# A nanobody against a helical face of mixed chemistry

A protein surface that mixes oily and charged side chains poses two chemical problems at once. A binder gains by covering the hydrophobic groups, but any charge it pulls away from water needs a new partner. The target here, a plasmid stabilization protein from Hyphomicrobiales, offered such a site: helices bearing leucine, alanine and methionine alongside glutamate, lysine and arginine, with a short strand nearby.

Target sequence: MKLTPTKPFLRDLKGLSKTDAYAVAEAMALFMREPHTRGLNFEKVTSRSGYFTIRGTYSIRVLLFQDGREDYSAVAVGNHDYIYASYFKK

Starting nanobody: EVQLVESGGGVVQPGGSLRLSCAASGFTIRDPAMYWYRQAAGIERELIARIDHNGGTTYVDSVKGRFTISRDNSENTMYLQMNSLRAEDTGLYYCAKYGFSEDFLVEVIWGQGTLVTVSS

Here is the predicted structure of the unmutated complex.
């Protein structure tokens, strides 16, 4: 799996606590190596085609967009409410 | 400035015990998940144990019941207690953590490794 951080993701990342940033780094590394690991909670976002989430911590999610079969972009990171707000209304 | 320094490796007979240490500097060792890996000659590094921020632990099957990962936050140090050592446990032992580089890429921070030799 390839996972490319985007500028919006990097902006979000700078706002996280050290503990949360460490957990996000771990989760992204695991996604690239073993994306279906149970604790990662790699799930499709049912309301938005092409979007997925992985779990950074209990409360922190990384929003992904699928660019290709094994290619993803990290597009946002934050709590559930923030991630939901990152979806635009259709 | 982030560094990990392993120590406590040595030569031990099968069935023996060793305790490895991983001293951290430049960060608080409780904050990230911390890992032990090992590498036998000619093979890729193998994950053996993980301890998370909340103290939850996981182990690879080959070391379950024999190895114990732990952390002393007051000393900023992680440990690996290795009991009932076998010849196949021989290798370089590394502690590690994940983080982001200055360029905001995911990276693994490694120590230099400490050698464990199990031989009769």
């Amino acid at each position: 799996m390839k996972l490319t951080p985007t500028k919006p993701f990097l902006r979000d990342l700078k706002g996280l606590s050290k503990t949360d940033a460490y957990a996000v780094a771990e989760a992204m590394a695991l996604f690239m190596r073993e994306p279906h690991t149970r604790g990662l909670n790699f799930e499709k976002v049912t309301s938005r085609s092409g979007y997925f989430t992985i779990r950074g911590t209990y409360s922190i999610r990384v929003l992904l967009f699928q660019d290709g079969r094994e290619d993803y972009s990290a597009v946002a990171v934050g709590n559930h409410d923030y991630i939901y707000a990152s979806y635009f209304k259709k | 400035e982030v560094q990990l320094v392993e120590s406590g490796g040595g030569v031990v007979q099968p069935g023996g015990s060793l305790r490895l240490s991983c001293a951290a500097s430049g960060f608080t060792i409780r904050d990230p998940a911390m890992y032990w890996y090992r590498q036998a000659a000619g093979i890729e590094r193998e994950l053996i144990a993980r301890i998370d921020h909340n103290g939850g632990t996981t182990y690879v099957d080959s070391v379950k019941g024999r190895f114990t990962i732990s952390r002393d936050n007051s000393e900023n140090t992680m440990y690996l207690q290795m009991n009932s050592l076998r010849a196949e446990d021989t290798g370089l032992y590394y502690c590690a953590k994940y983080g982001f580089s200055e360029d905001f890429l995911v990276e693994v921070i490694w120590g230099q490794g400490t050698l464990v030799t199990v031989s009769s």

A script chose the mutations and applied each set to the running best. All structures and binding outcomes were predicted, not measured. Numbering runs sequentially along each chain rather than by an antibody scheme, and residues belong to the nanobody unless marked as the target's.

## CDR1 and the middle of CDR3

The first design, T28A/P32V/V108L, ranked far lower than the start. Positions 28 and 108 had no stable contact with the target before or after. In CDR1, the first binding loop, valine lay against target Y22 as proline had, but its neighbours changed: D31 moved from target Y22 to target T19, and H53 lost its hold on that threonine. Replacing a rigid proline with a branched valine may have disturbed the loop, though the mutations were not tested separately.

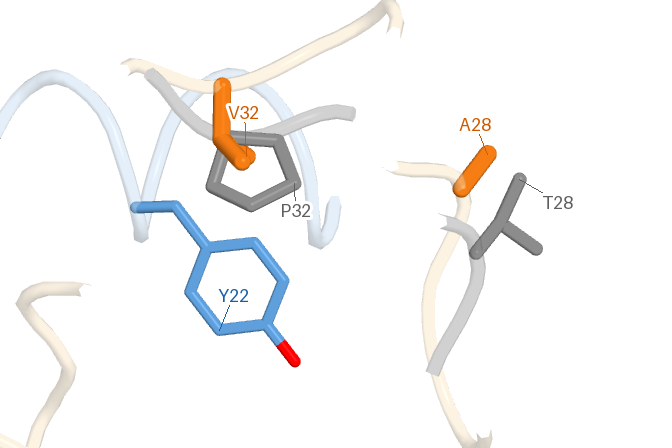
P32V and T28A with target Y22, showing old side chains in gray, new ones in orange and target residues in blue. The close-ups each come from a single predicted structure, whose polar contacts are dashed; the text goes by what most predictions agree on, which may be fewer bonds.

P32S/F104G ranked higher than the start and became the running best. Serine kept the contact with target Y22, and D31 gained a hydrogen bond to target T19. In CDR3, F104 had rested on target L10 and K14, whereas glycine only grazed target P5, F9 and L10. Giving up an aromatic contact can evidently be part of an improvement. Perhaps the smaller, more flexible residues let the loops settle more comfortably.

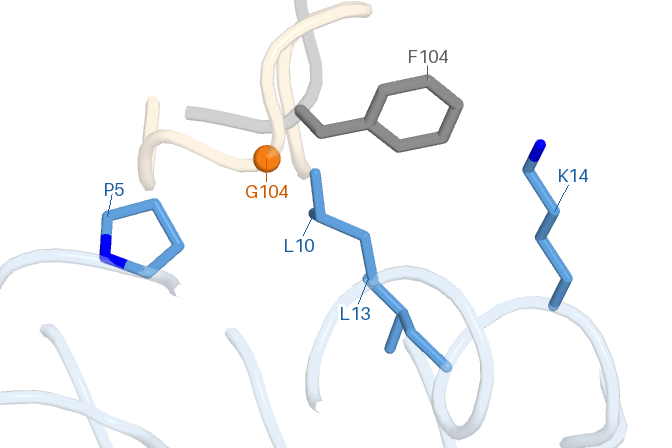
F104G beside target P5, L10, L13 and K14.

## Around the target's glutamate

With Y35R/R50K/F100I, the nanobody was expected to be a much weaker binder. Y35 had hydrogen-bonded to target E26 while R50 formed a salt bridge with it, and both replacements made salt bridges to that glutamate. F100 had spanned a hydrophobic patch of target F9, L13, V24, A25 and M28, of which isoleucine reached only L13 and A25. The nanobody also shifted, losing some packing against target T19, Y22 and E26. The added charge pairing apparently could not make up for the poorer fit.

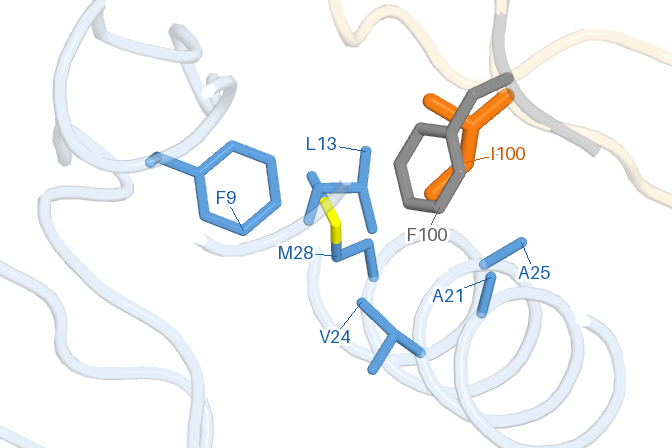
F100I among target F9, L13, A21, V24, A25 and M28.

D31S/Y35W ranked lower than the running best. D31 had hydrogen-bonded to target T19 and leaned on target Y22, while serine simply rested against the threonine. Tryptophan covered target E26 and L30 but lacked tyrosine's hydrogen bond to the glutamate. Although F27 picked up a contact with target Y22, exchanging hydrogen bonds for packing seemed a poor trade on this polar stretch.

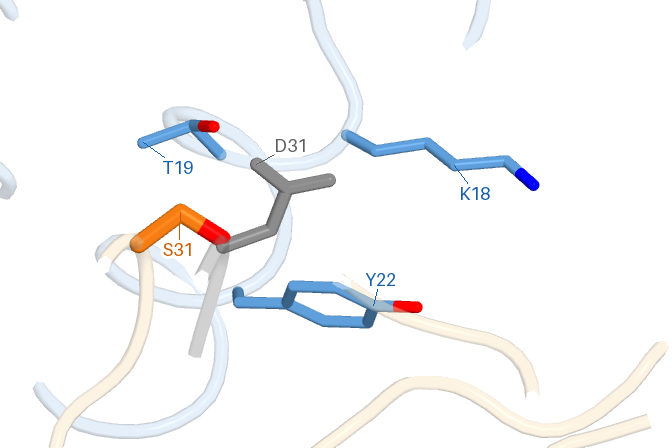
D31S near target K18, T19 and Y22.

A33K/Y35D/Y98R fell far down the ranking, and the nanobody could not be placed reliably on the target. The old contacts suggested why. Y35D put a negative charge where a hydroxyl had bonded to the negative target E26. Y98R removed a ring that had lain across target A25, E26 and A29, and put a positive charge where tyrosine had hydrogen-bonded to target R33. Either could have caused repulsion.

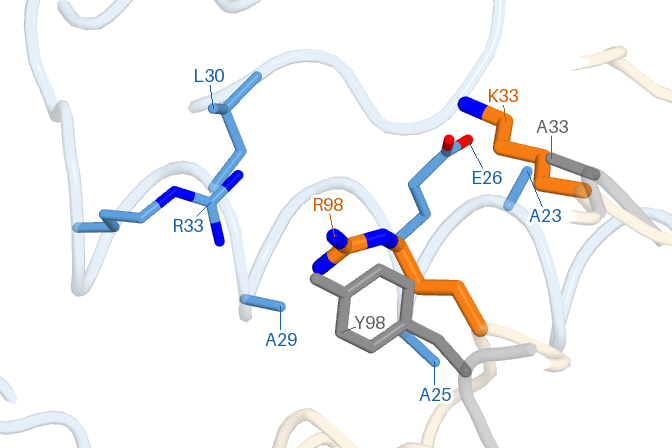
Y98R and A33K, laid onto the earlier design's pose, with target A23, A25, E26, A29, L30 and R33.

## CDR3 along the helices and strand

S32Y/Y98M was predicted to be a far weaker binder. Its position on the target was uncertain, so no new contacts could be read. Methionine is hydrophobic, but has neither the flat ring that Y98 laid on the helix nor the hydroxyl it offered target R33. Tyrosine at 32 may also have crowded the spot where serine met target Y22.

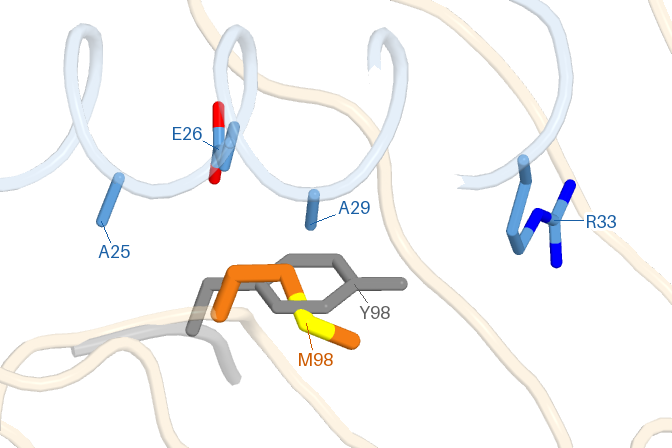
Y98M with target A25, E26, A29 and R33.

S32F/H53G/Y98K also ranked much lower, with no dependable binding geometry. It added bulk beside target Y22, removed the histidine side chain that had touched target T19, and replaced the tyrosine next to target R33 with a positively charged lysine. Each was a plausible source of the loss.

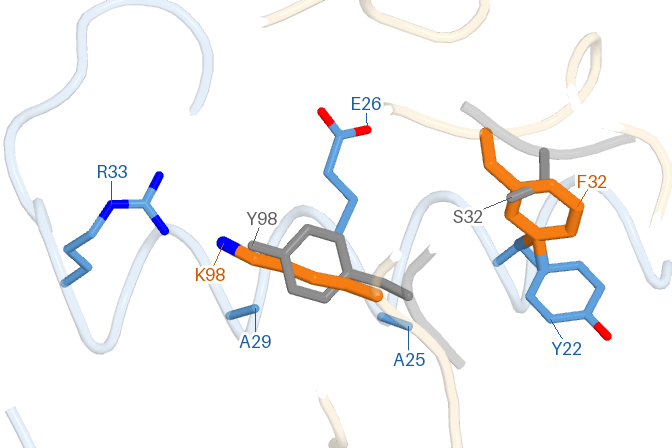
Y98K and S32F with target Y22, A25, E26, A29 and R33.

For S32D/F100N, the expectation was again much weaker binding, and the model offered no trustworthy arrangement. Asparagine is short and polar, so it was probably a poor substitute for phenylalanine on the oily patch around target L13, V24 and M28. The effect of the new charge at 32, near target Y22, could not be separated from that change.

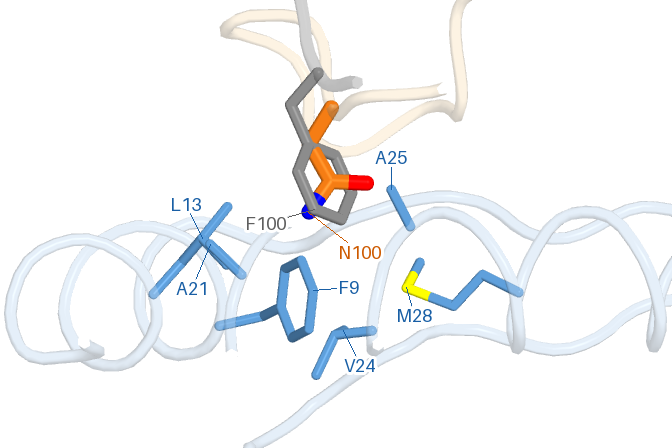
F100N, superimposed on the earlier design's pose, with target F9, L13, A21, V24, A25 and M28.

T57A/E102R/L105F ranked higher, and all three mutations were carried forward. Position 57 made no lasting contact in either form. E102 had made none either, while arginine just brushed target L10. F105 sat on target P5 in the strand, as leucine had. Aromatic faces often pack well against proline rings, which could explain the gain, although the charge reversal at 102 or the alanine at 57 might have contributed.

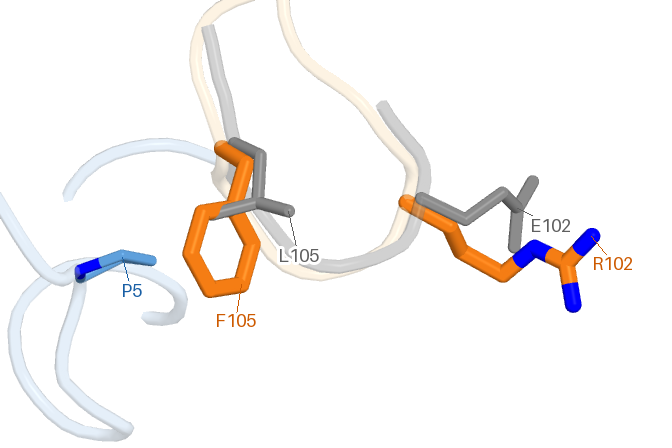
L105F and E102R with target P5.

Made from this new running best, Y98N/F100M ranked far lower. No reliable complex emerged. Y98 had covered target A25, E26 and A29, and F100 the adjoining hydrophobic patch, so both rings were lost together. Methionine preserved the oily character at 100, but alongside a small polar residue at 98 that was apparently not enough.

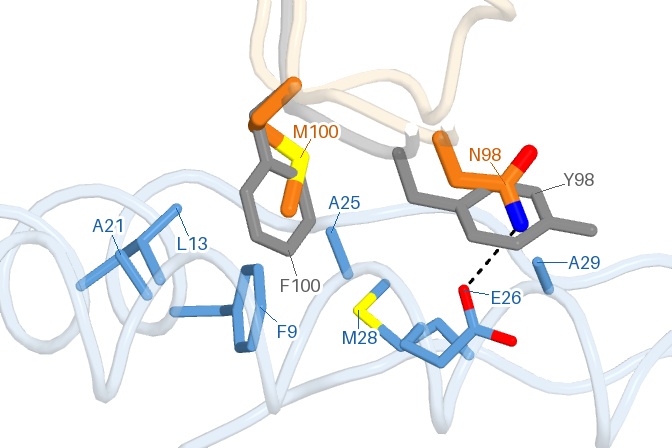
F100M and Y98N with target F9, L13, A21, A25, E26, M28 and A29.

## The rim of the interface

T28A/G56A/S101T was expected to be a stronger binder and became the running best. None of these positions touched the target consistently before or after, so the contacts did not explain the gain. T28A had also appeared in the first design, a reminder that a mutation cannot be judged from a single combination.

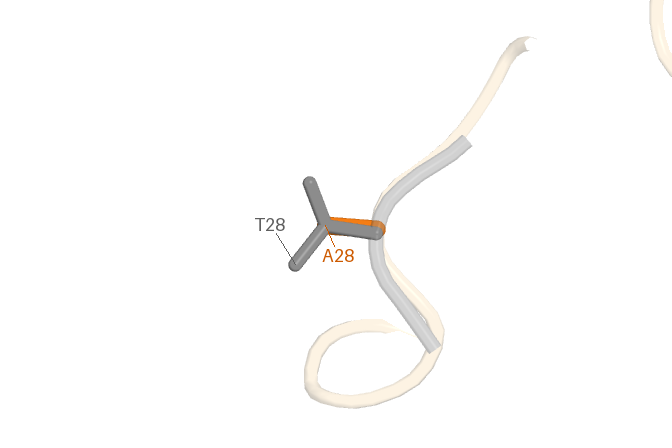
T28A, with no target residue close enough to be drawn.

D31G/Y35E/F105H dropped far below that design in rank. Glycine gave up the contacts of D31 with target K18, T19 and Y22. E35 no longer engaged target E26, plausibly because like charges repel. The backbone of A33 bonded to the target glutamate instead, but the R50 salt bridge disappeared, as did the packing of S32 and H53. On the strand, F105 had by now been touching target T4 and P5, and histidine kept only the proline.

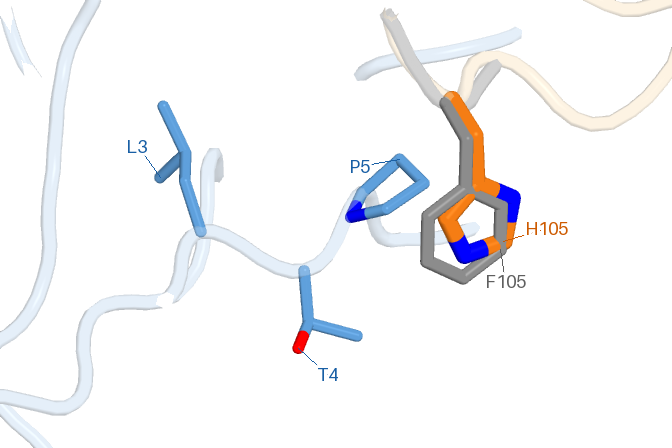
F105H beside target L3, T4 and P5.

## Along the target's helix from K18 to R33

D31L/F100A was predicted to be a much weaker binder and could not be positioned with confidence. Leucine had no side-chain group to replace the hydrogen bond from D31 to target T19. Alanine left only a methyl group where F100 had reached across the hydrophobic patch, probably leaving much of it uncovered.

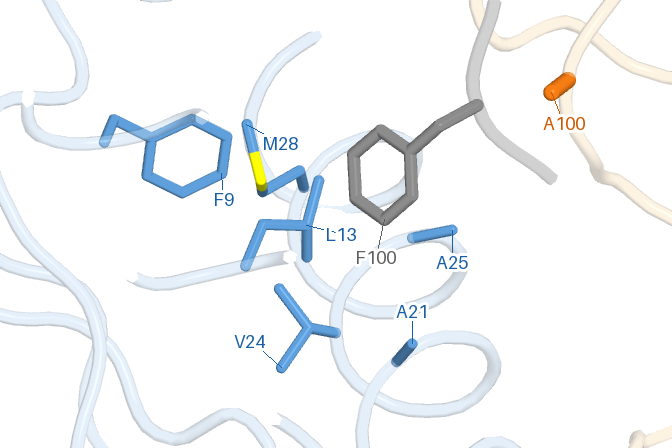
F100A, laid onto the earlier design's pose, with target F9, L13, A21, V24, A25 and M28.

D31E/Y98F/G104Y ranked far lower too. E31 still lay against target K18 and Y22, and F98 against target A25, E26 and A29, but their respective hydrogen bonds to target T19 and R33 were gone. Packing actually grew: Y104 reached target P5, L10, L13 and K14, F27 met target Y22, and V106 met target A25. The lost hydrogen bonds may have outweighed this, or a large ring at 104 may have been unhelpful, which would fit the earlier gain with P32S/F104G.

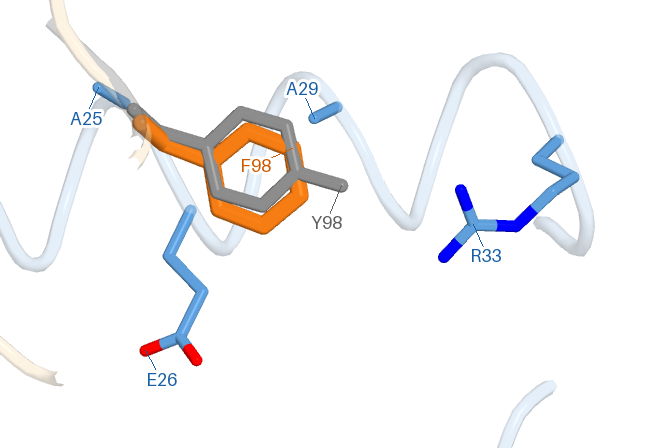
Y98F against target A25, E26, A29 and R33.

S32Y/Y35N/Y98H gave a much weaker predicted binder. Each new residue found a partner: Y32 hydrogen-bonded to target T19 and packed against it and target Y22, while N35 and H98 both bonded to target E26. However, histidine kept the packing of Y98 without its bond to target R33, and D31 lost its contacts with target K18, T19 and Y22. The large tyrosine at 32 may have displaced its own neighbour.

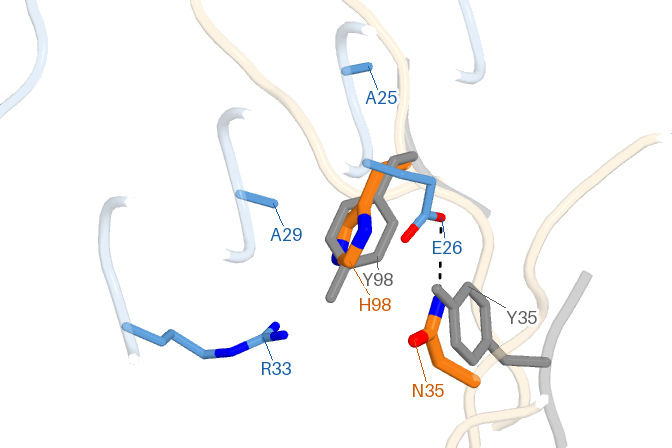
Y98H and Y35N with target A25, E26, A29 and R33.

Y98Q/V106P ranked far below the running best. Glutamine still touched target A25, E26 and A29, and proline met target M28, A29 and M32 just as valine had. The visible loss was the hydrogen bond to target R33. Glutamine also lacks a broad ring, and proline may have strained the CDR3 backbone, so touching the same residues need not have meant fitting them equally well.

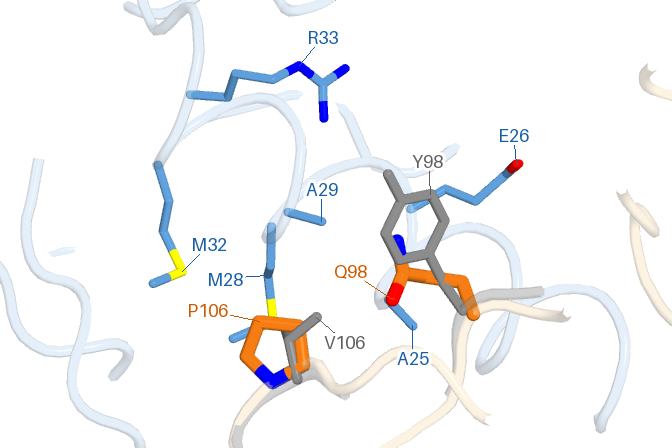
Y98Q and V106P with target A25, E26, M28, A29, M32 and R33.

## The whole interface

The best design overall combined P32S/F104G, T57A/E102R/L105F and T28A/G56A/S101T. It ranked far higher than the start, and its interface was predicted with confidence.

Final sequence: EVQLVESGGGVVQPGGSLRLSCAASGFAIRDSAMYWYRQAAGIERELIARIDHNGAATYVDSVKGRFTISRDNSENTMYLQMNSLRAEDTGLYYCAKYGFTRDGFVEVIWGQGTLVTVSS

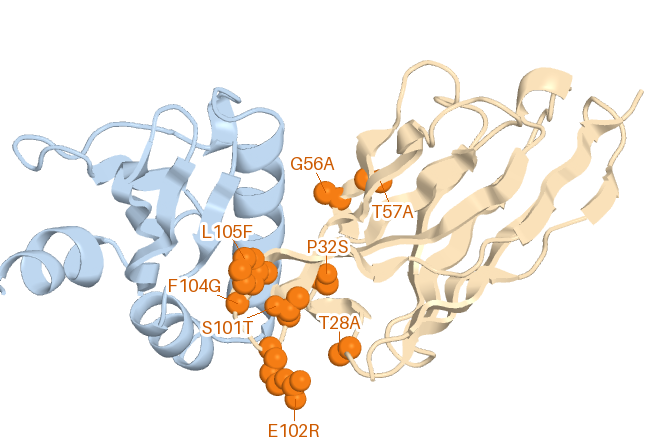
The whole final complex, with the target in pale blue, the nanobody in pale orange and side chains that differ from the start as orange spheres.

The predictions favored an aromatic core in CDR3: phenylalanine at 100 for the patch of target F9, L13, V24, A25 and M28, and tyrosine at 98, with its ring on the helix and its hydroxyl available to target R33. Every design that replaced either ranked far lower. V106 extended the hydrophobic cover to target M32, and F105 lay on target T4 and P5.

On the polar side, they favored a hydrogen-bonding Y35 and a positive R50 for target E26, together with a short acidic D31 bonded to target T19. H53 also rested on that threonine, while a small S32 and K97 lay against target Y22.

Because mutations always came in groups, preferences at single positions remain inferences. Taken together, the predictions argued against acidic residues at 35, bulky ones at 32 or 104, and trading hydrogen bonds for extra packing. They favored keeping the aromatic core and its polar partners intact while adjusting the residues around them.